Nanobody substitutions against a DUF1798 family protein

The target is a protein of the DUF1798 family, or possibly one domain of it. The binding site lies mostly on helices and takes in some loop residues. The binder is a nanobody of 125 residues. All structures and binding effects here come from evaluating computer-built interfaces, and none is measured.

Target sequence: MLQQCIESLMNDIIRIEHYFKASKDGQQFNFVMDIQPFTEKVDKHLSMLENYKVQVISLPLMNEKKYQLMIAHIKDLSVSCFFSKTSKKVFIDQFKAVKHELHYLNRMINT

Starting nanobody: QVQLVESGGGVVQPGRSLRLSCAASGSISSLSASGWYRQAPGKQRELVASILILSGATNYADSVKGRFTISRDNSKNTMYLQMNSLKPEDTAVYYCYAAPSYRGFFGKAEEYNYWGQGTQVTVSS

This is the structural model for those sequences.
């Protein structure tokens, strides 16, 4: 269901924020053990959302361009959160944009 | 249909610097990552550096870390590789690439990459 897809992605961005804080605190992550499994899980959640794309882009404040940009930001964040050299400003701007978009989707499917 | 045009290769002495450029055109909005591979004579092609297009996160091969810097000018859709403290071992054809998949940041899913034609870098006395 679309609601489950949105909830899964909202949980993913919570984990993304956690990984970003950990990487800035000096934690190092292994590609095979940490990064790849998480990014594959996020990819699975995004592929499930794709089944509802027509419904999502039909919402008043959504369109094809905004949808694709949201997807691109989530994918980029799911990788960049593991690297301490990722710009904090750029990361936070992308994270806030995605969070805002997901909260909008969550509100609209509950009304 | 993405086109990539490299420039900036040449012959230099050890210890000197070069800056490679890669200009992208076409359907570039679908790209997730870009970067550089190199191939020396008789060796397999290897990932040198990569960058995530939206966040600017970077990844480097151990052999170039601290000497090479990848960057991107989003307003020009152009990627750069600043190569400092060049060594004879850096002699290779350098290929820029662009990847639709974020896995291209790690040098994966190469079959989906767009490639430049390559530019020769030769480091010799």
């Amino acid at each position: 269901m679309l609601q489950q897809c949105i909830e899964s992605l909202m949980n993913d961005i919570i984990r993304i924020e956690h990984y970003f804080k950990a990487s800035k605190d000096g934690q190092q992550f292994n590609f095979v053990m940490d990064i790849q499994p998480f990014t594959e899980k996020v990819d699975k959640h995004l592929s499930m959302l794709e089944n509802y794309k027509v419904q999502v882009i039909s919402l008043p404040l959504m369109n094809e361009k905004k949808y694709q940009l949201m997807i691109a930001h989530i994918k980029d964040l799911s990788v960049s959160c593991f690297f301490s050299k990722t710009s904090k400003k750029v990361f936070i701007d992308q994270f806030k944009a995605v969070k805002h978009e997901l909260h909008y989707l969550n509100r609209m499917i509950n009304t | 249909q993405v086109q990539l045009v490299e420039s900036g290769g040449g012959v230099v002495q050890p210890g000197r610097s070069l800056r490679l450029s890669c200009a992208a055109s076409g359907s570039i909005s679908s790209l997730s990552a870009s970067g550089w591979y190199r191939q020396a004579p008789g060796k397999q092609r290897e990932l040198v550096a990569s960058i995530l297009i939206l966040s600017g996160a970077t990844n480097y091969a151990d052999s170039v870390k601290g000497r090479f810097t990848i960057s991107r000018d989003n307003s020009k859709n152009t990627m750069y590789l600043q190569m400092n403290s060049l060594k004879p071992e850096d002699t290779a054809v350098y290929y820029c690439y662009a990847a639709p998949s974020y896995r291209g940041f790690f040098g994966k899913a190469e079959e989906y990459n767009y490639w430049g034609q390559g530019t020769q870098v030769t480091v010799s006395s």

Numbering runs sequentially along each chain and follows no antibody scheme. The starting nanobody engages the target with its CDR2 and CDR3 loops. CDR2 gathers around the target's Asp76, while CDR3 reaches the target's Thr39 and Asp43 and a hydrophobic patch of Phe31, Ile35, Val79 and Phe83. Every substitution is in the nanobody, and each round is made on, and compared with, the running best, initially the starting design.

Round 1. What happens when CDR2 takes Leu52Lys and Leu54Phe together? Prediction: binding is greatly reduced, and the starting design stays. Leu52 normally rests against the target's Asp76, Val79 and Ser80, and Leu54 against Ala72, His73 and Asp76. The variant cannot be placed reliably, so its contacts are unknown. Burying a charged lysine beside Val79 could be costly, but the paired substitutions cannot be judged separately.

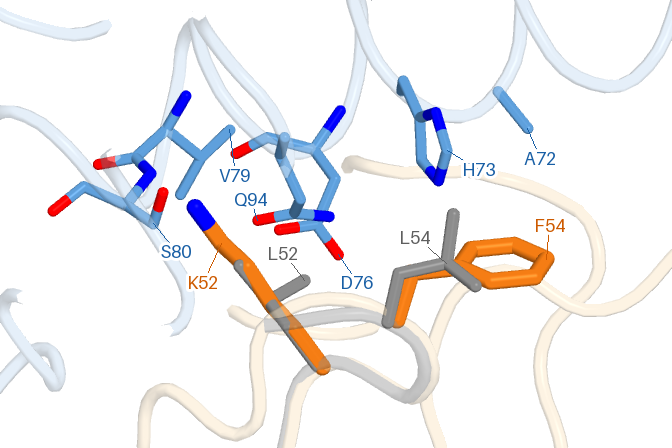
Leu52Lys and Leu54Phe are laid onto the earlier pose near target Ala72, His73, Asp76 and Val79, with old side chains gray, new ones orange and target residues blue. Here and below, any dashes link polar atoms that lie close in one sampled model; the text goes by what most predictions agree on, which may be fewer bonds.

Round 2. How does the design fare with Leu54Ile and Ser55Lys, both in CDR2? Prediction: there is a large reduction in binding, and neither is kept. Ser55 hydrogen-bonds to the target's Asp76 through both backbone and side chain. Lysine might seem a natural partner for aspartate, but it is much longer than serine and may not fit. With no dependable pose, this round cannot divide the loss between the substitutions.

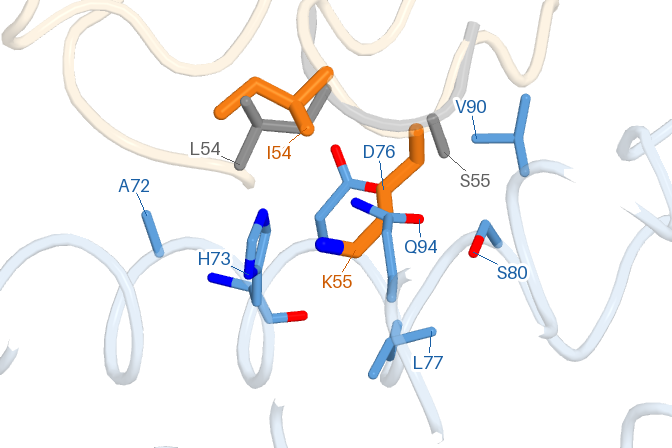
Leu54Ile and Ser55Lys are laid onto the earlier pose beside target His73, Asp76, Ser80 and Gln94.

Round 3. What is the effect of Leu52Ile alone, in CDR2? Prediction: binding is reduced, so leucine stays. The variant's placement is uncertain. Isoleucine is as large and hydrophobic as leucine but branches closer to the backbone, which suggests that shape matters where this residue meets the target's Asp76, Val79 and Ser80.

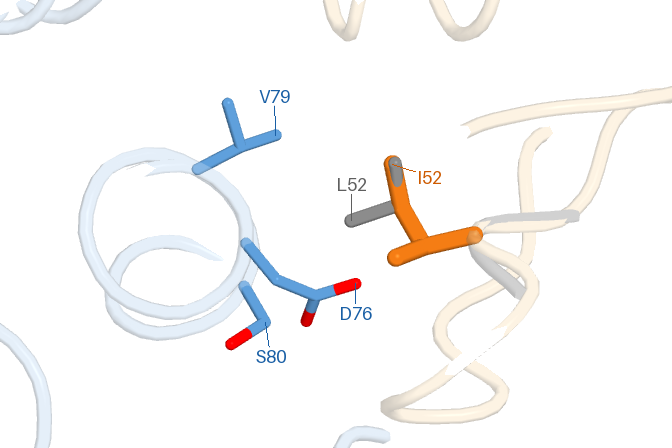
Leu52Ile is laid onto the earlier pose next to target Asp76, Val79 and Ser80.

Round 4. What does Phe105Trp do in CDR3? Prediction: it reduces binding and is dropped. Phe105 lies against the target's Val79 and Phe83. Tryptophan is also aromatic, but its larger ring system may be awkward to seat there. This is only an inference, since the variant finds no convincing pose.

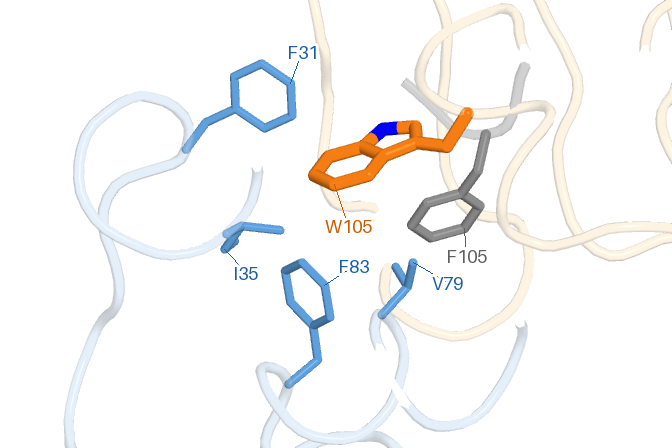
Phe105Trp is shown with target Phe31, Ile35, Val79 and Phe83.

Round 5. What follows from combining Ser55Thr in CDR2 with Tyr102Asn in CDR3? Prediction: binding is sharply reduced, leaving the running best as it is. Tyr102 packs against the target's Thr39, Asp43, Lys75 and Val79, and hydrogen-bonds to Asp43 and the Thr39 backbone. Asparagine is probably too short to span these partners, while threonine adds a methyl group at position 55. No trustworthy pose shows which matters more.

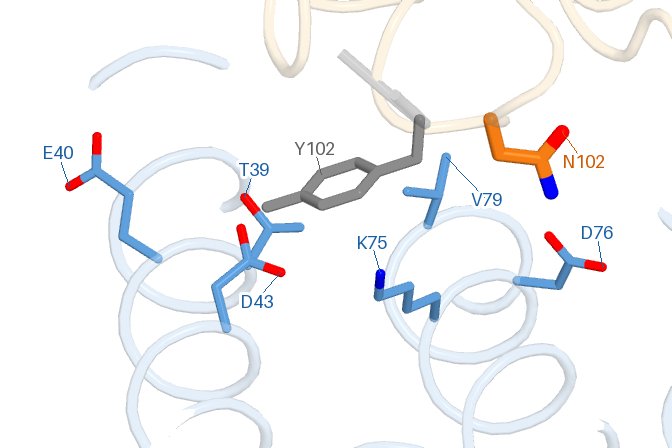
Tyr102Asn appears among target Thr39, Asp43, Lys75 and Val79.

Round 6. How does Phe106Tyr, in CDR3, compare with the running best? Prediction: reduced binding, so phenylalanine is retained. Phe106 touches the target's Phe31, Ile35, Val79 and Phe83, all nonpolar. Tyrosine adds a hydroxyl that may crowd this patch or lose its water without finding a partner, although the variant's position is too uncertain to check.

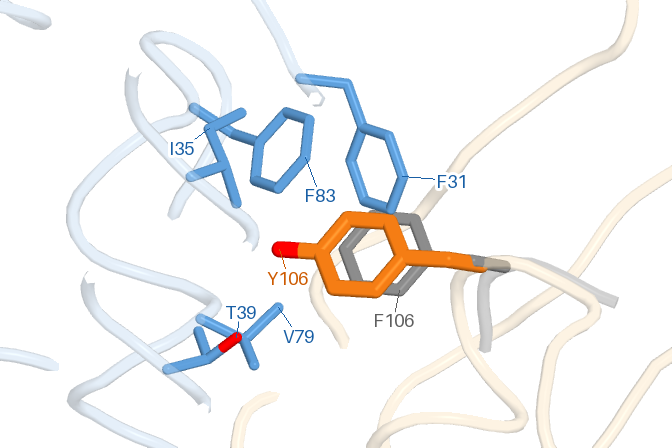
Phe106Tyr is drawn with target Phe31, Ile35, Val79 and Phe83.

Round 7. What comes of Ile53Leu in CDR2? Prediction: binding is reduced, and the starting design remains the running best. Ile53 only grazes the target's Asp76, and the variant has no reliable pose. The contacts do not explain this result.

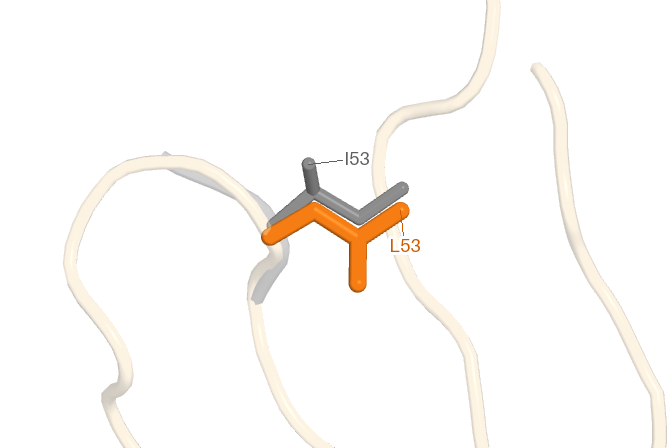
Ile53Leu is shown with no target residue near enough to draw.

Round 8. What happens with Leu54Ser in CDR2 and Tyr102Lys in CDR3? Prediction: the pair greatly reduces binding and is discarded. Serine offers little to replace leucine's packing on the target's Ala72 and His73. Lysine could in principle pair with the target's Asp43, but lacks the flat surface that tyrosine lays against Lys75 and Val79. Either could contribute, and no clear pose emerges.

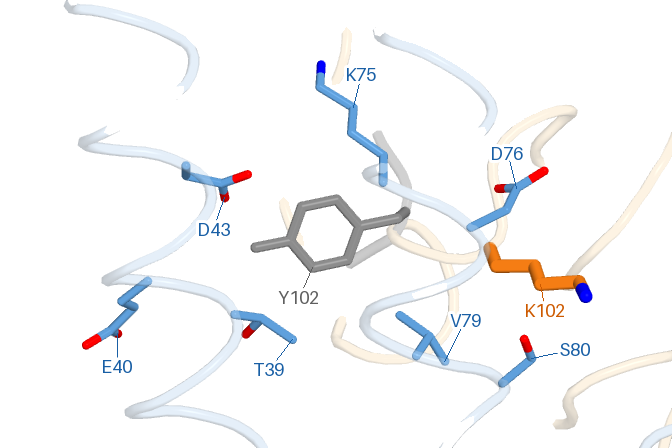
Tyr102Lys is shown near target Thr39, Asp43, Lys75 and Val79.

Round 9. How does the design fare with Ile53Ser in CDR2 and Arg103Tyr in CDR3? Prediction: binding is improved, and this becomes the running best. Arg103 makes no stable contact, whereas Tyr103 packs against the target's Phe31 and hydrogen-bonds to Thr39. An aromatic ring with a polar tip suits this border between nonpolar and polar surface. Ser53, like Ile53, only brushes Asp76. The new contacts point toward tyrosine, but the pair is tested only together.

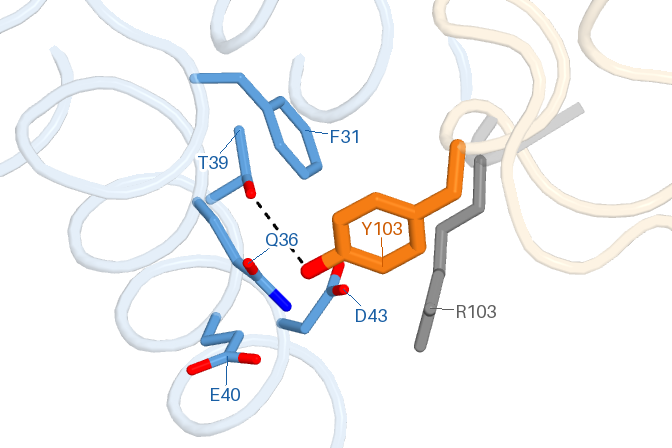
Arg103Tyr is drawn beside target Phe31, Gln36, Thr39 and Asp43.

Round 10. What is the effect of Ala57Leu in CDR2? Prediction: this substitution improves binding and is carried forward with Ser53 and Tyr103. Alanine reaches only the target's Ser80, while leucine extends to Phe83 and Lys85 as well. The neighboring nanobody residue, Thr58, gains backbone and side-chain hydrogen bonds to Lys85, although the nanobody's Phe105 loses touch with Phe83. The longer hydrophobic side chain seems to fill unused space and settle CDR2 against this target loop.

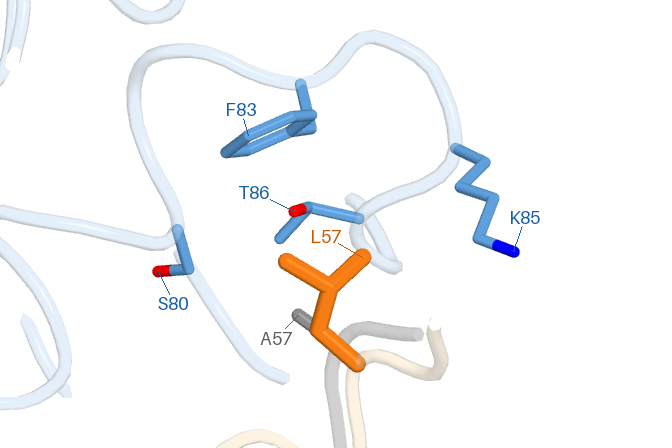
Ala57Leu appears with target Ser80, Phe83, Lys85 and Thr86.

Round 11. What does Ser55Lys do by itself in CDR2? Prediction: binding is greatly reduced, and serine stays. The variant has no dependable pose. Serine's short-range hydrogen bonding to the target's Asp76 apparently cannot be replaced by a long side chain, even one of complementary charge. This substitution could therefore account for the loss in round 2, though the surrounding design differs.

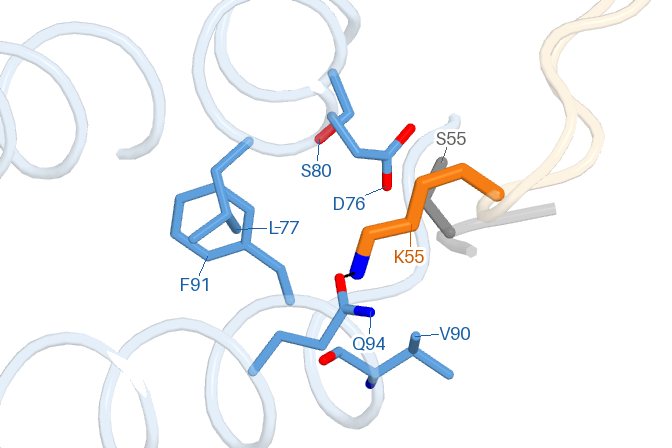
Ser55Lys is shown among target Asp76, Leu77, Ser80, Val90 and Gln94.

Round 12. What follows from Ser53Ile in CDR2 together with Tyr102Arg in CDR3? Prediction: a large improvement in binding makes this the running best. Arg102 keeps tyrosine's packing on the target's Thr39, Lys75 and Val79 and its hydrogen bond to the Thr39 backbone. It also forms a salt bridge with Asp43 and hydrogen-bonds to Ser78 and the Lys75 backbone, while the nanobody's Tyr103 now packs on Thr39. Arginine's flat, charged tip can donate hydrogen bonds in several directions, which the lysine of round 8 does less well. Restored Ile53 still hardly meets the target, so arginine is the likelier cause, though it is not tested alone.

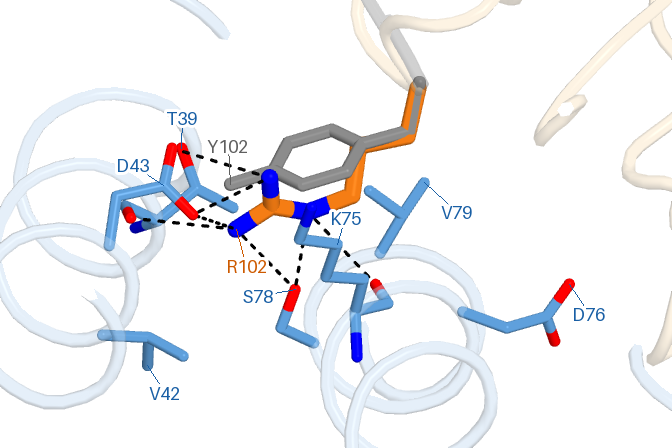
Tyr102Arg is drawn with target Thr39, Asp43, Lys75, Ser78 and Val79.

Round 13. How do Leu54Ile and Leu57Asn, both in CDR2, compare with the running best? Prediction: binding is reduced, so both leucines stay. Ile54 preserves leucine's contacts and adds the target's Gln94. Asn57 hydrogen-bonds to the target's Thr86 but gives up the packing on Ser80, Phe83 and Lys85, while the nanobody's Phe105 regains Phe83. The lost packing at position 57 is the more plausible cause, as an exposed hydrogen bond often repays little.

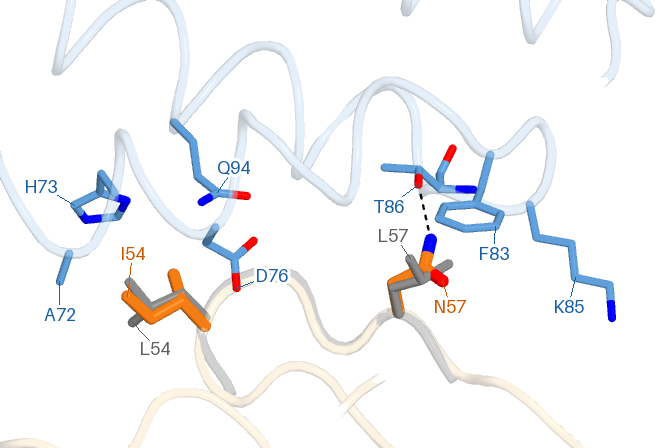
Leu54Ile and Leu57Asn are shown with target His73, Asp76, Phe83, Lys85, Thr86 and Gln94.

Round 14. What happens when CDR3 takes Arg102Ile and Phe106Ile? Prediction: the pair reduces binding and is not adopted. Ile102 still touches the target's Lys75 and Val79, but cannot form arginine's salt bridge or side-chain hydrogen bonds. Ile106 holds only Phe31, losing Ile35, Val79 and Phe83. Elsewhere in the nanobody, Tyr103 gains a hydrogen bond to Asp43 and Lys108 leaves Phe31. Both substitutions shed contacts, so either may be responsible.

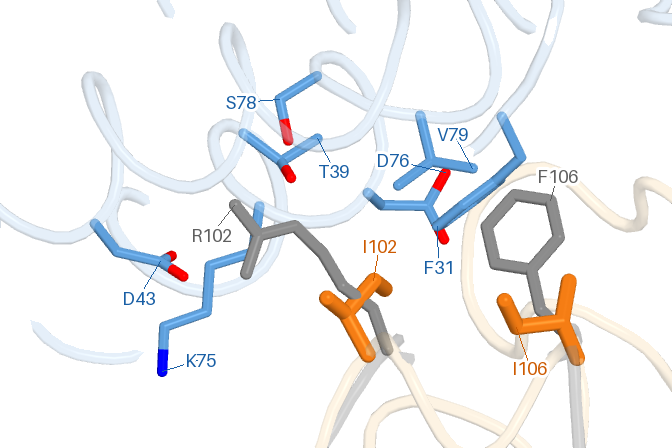
Arg102Ile and Phe106Ile appear near target Phe31, Thr39, Asp43, Lys75 and Val79.

Round 15. What comes of Ser55Thr in CDR2 with Phe106Gln in CDR3? Prediction: binding is strongly reduced, and the running best stands. Thr55 maintains the hydrogen bonds to the target's Asp76 and adds packing on Asp76 and Ser80. Nearby, the nanobody's Leu54 gains a backbone hydrogen bond to Gln94, and Thr58 loses its side-chain bond to Lys85. Polar Gln106 retains only Phe31 of the hydrophobic patch. Losing the ring is a plausible cause, but threonine also features in round 5 and cannot be cleared.

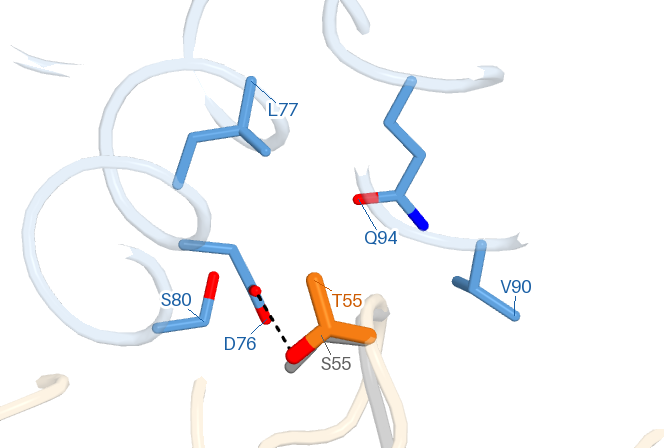
Ser55Thr is drawn beside target Asp76, Leu77, Ser80 and Gln94.

Round 16. What is the effect of Leu54Ile with Asn59Gly, both in CDR2? Prediction: binding is essentially unchanged, and neither is carried forward. Ile54 again keeps leucine's contacts and reaches the target's Gln94. Position 59 only skims the target's Lys85, whether asparagine or glycine. Unless opposing effects cancel, isoleucine is tolerated at 54, which supports attributing the round 13 loss to Leu57Asn.

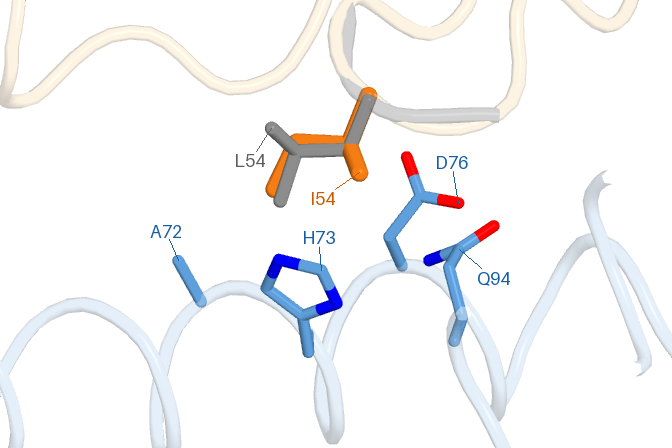
Leu54Ile is shown with target Ala72, His73, Asp76 and Gln94.

Round 17. How does the design fare with Leu54Tyr in CDR2? Prediction: binding stays about the same, and leucine is kept. Tyr54 packs against the same target residues, Ala72, His73 and Asp76, and preserves the backbone hydrogen bond to Asp76, which needs no particular side chain. There seems to be room for a ring here, making Leu52Lys the stronger suspect in round 1.

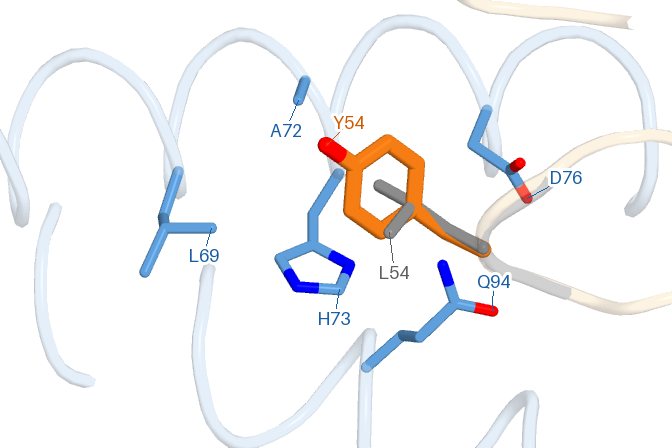
Leu54Tyr appears with target Leu69, Ala72, His73, Asp76 and Gln94.

The best design overall is that of round 12. It differs from the start by Ala57Leu, Tyr102Arg and Arg103Tyr, with position 53 back at isoleucine. Its modelled interface is confident, and its predicted binding is greatly improved over the start.

Final nanobody: QVQLVESGGGVVQPGRSLRLSCAASGSISSLSASGWYRQAPGKQRELVASILILSGLTNYADSVKGRFTISRDNSKNTMYLQMNSLKPEDTAVYYCYAAPSRYGFFGKAEEYNYWGQGTQVTVSS

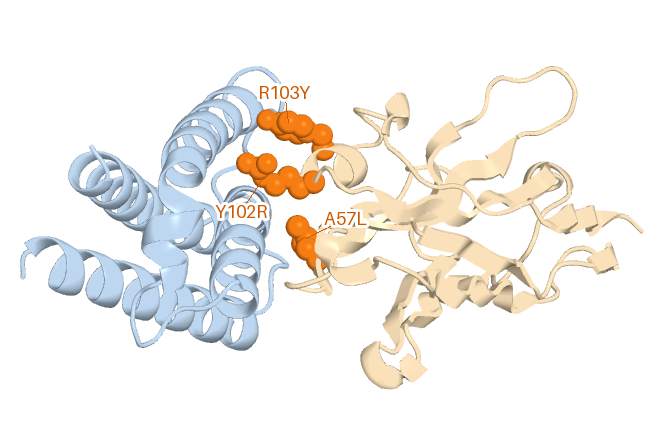
The final complex shows the target in pale blue, the nanobody in pale orange and the side chains that differ from the start as orange spheres.

In CDR3, the predictions favor arginine at 102, pairing with the target's Asp43 and hydrogen-bonding to Ser78 and the helix backbones, and tyrosine at 103, bridging the target's Phe31 and Thr39. They favor phenylalanine at 105 and 106, over the target's hydrophobic patch around Val79. In CDR2, they favor leucine at 52, a small serine at 55 to hydrogen-bond with the target's Asp76, and leucine at 57 against the target's Phe83 and Lys85, with the nanobody's Thr58 bonding to Lys85. Position 54 appears to accept leucine, isoleucine or tyrosine.

The predictions argue against lysine at 55 and against seemingly mild exchanges: isoleucine at 52, leucine at 53, tryptophan at 105 and tyrosine at 106. On the less direct evidence of paired substitutions, they also discourage asparagine at 57, shorter side chains at 102 and removing the ring at 106.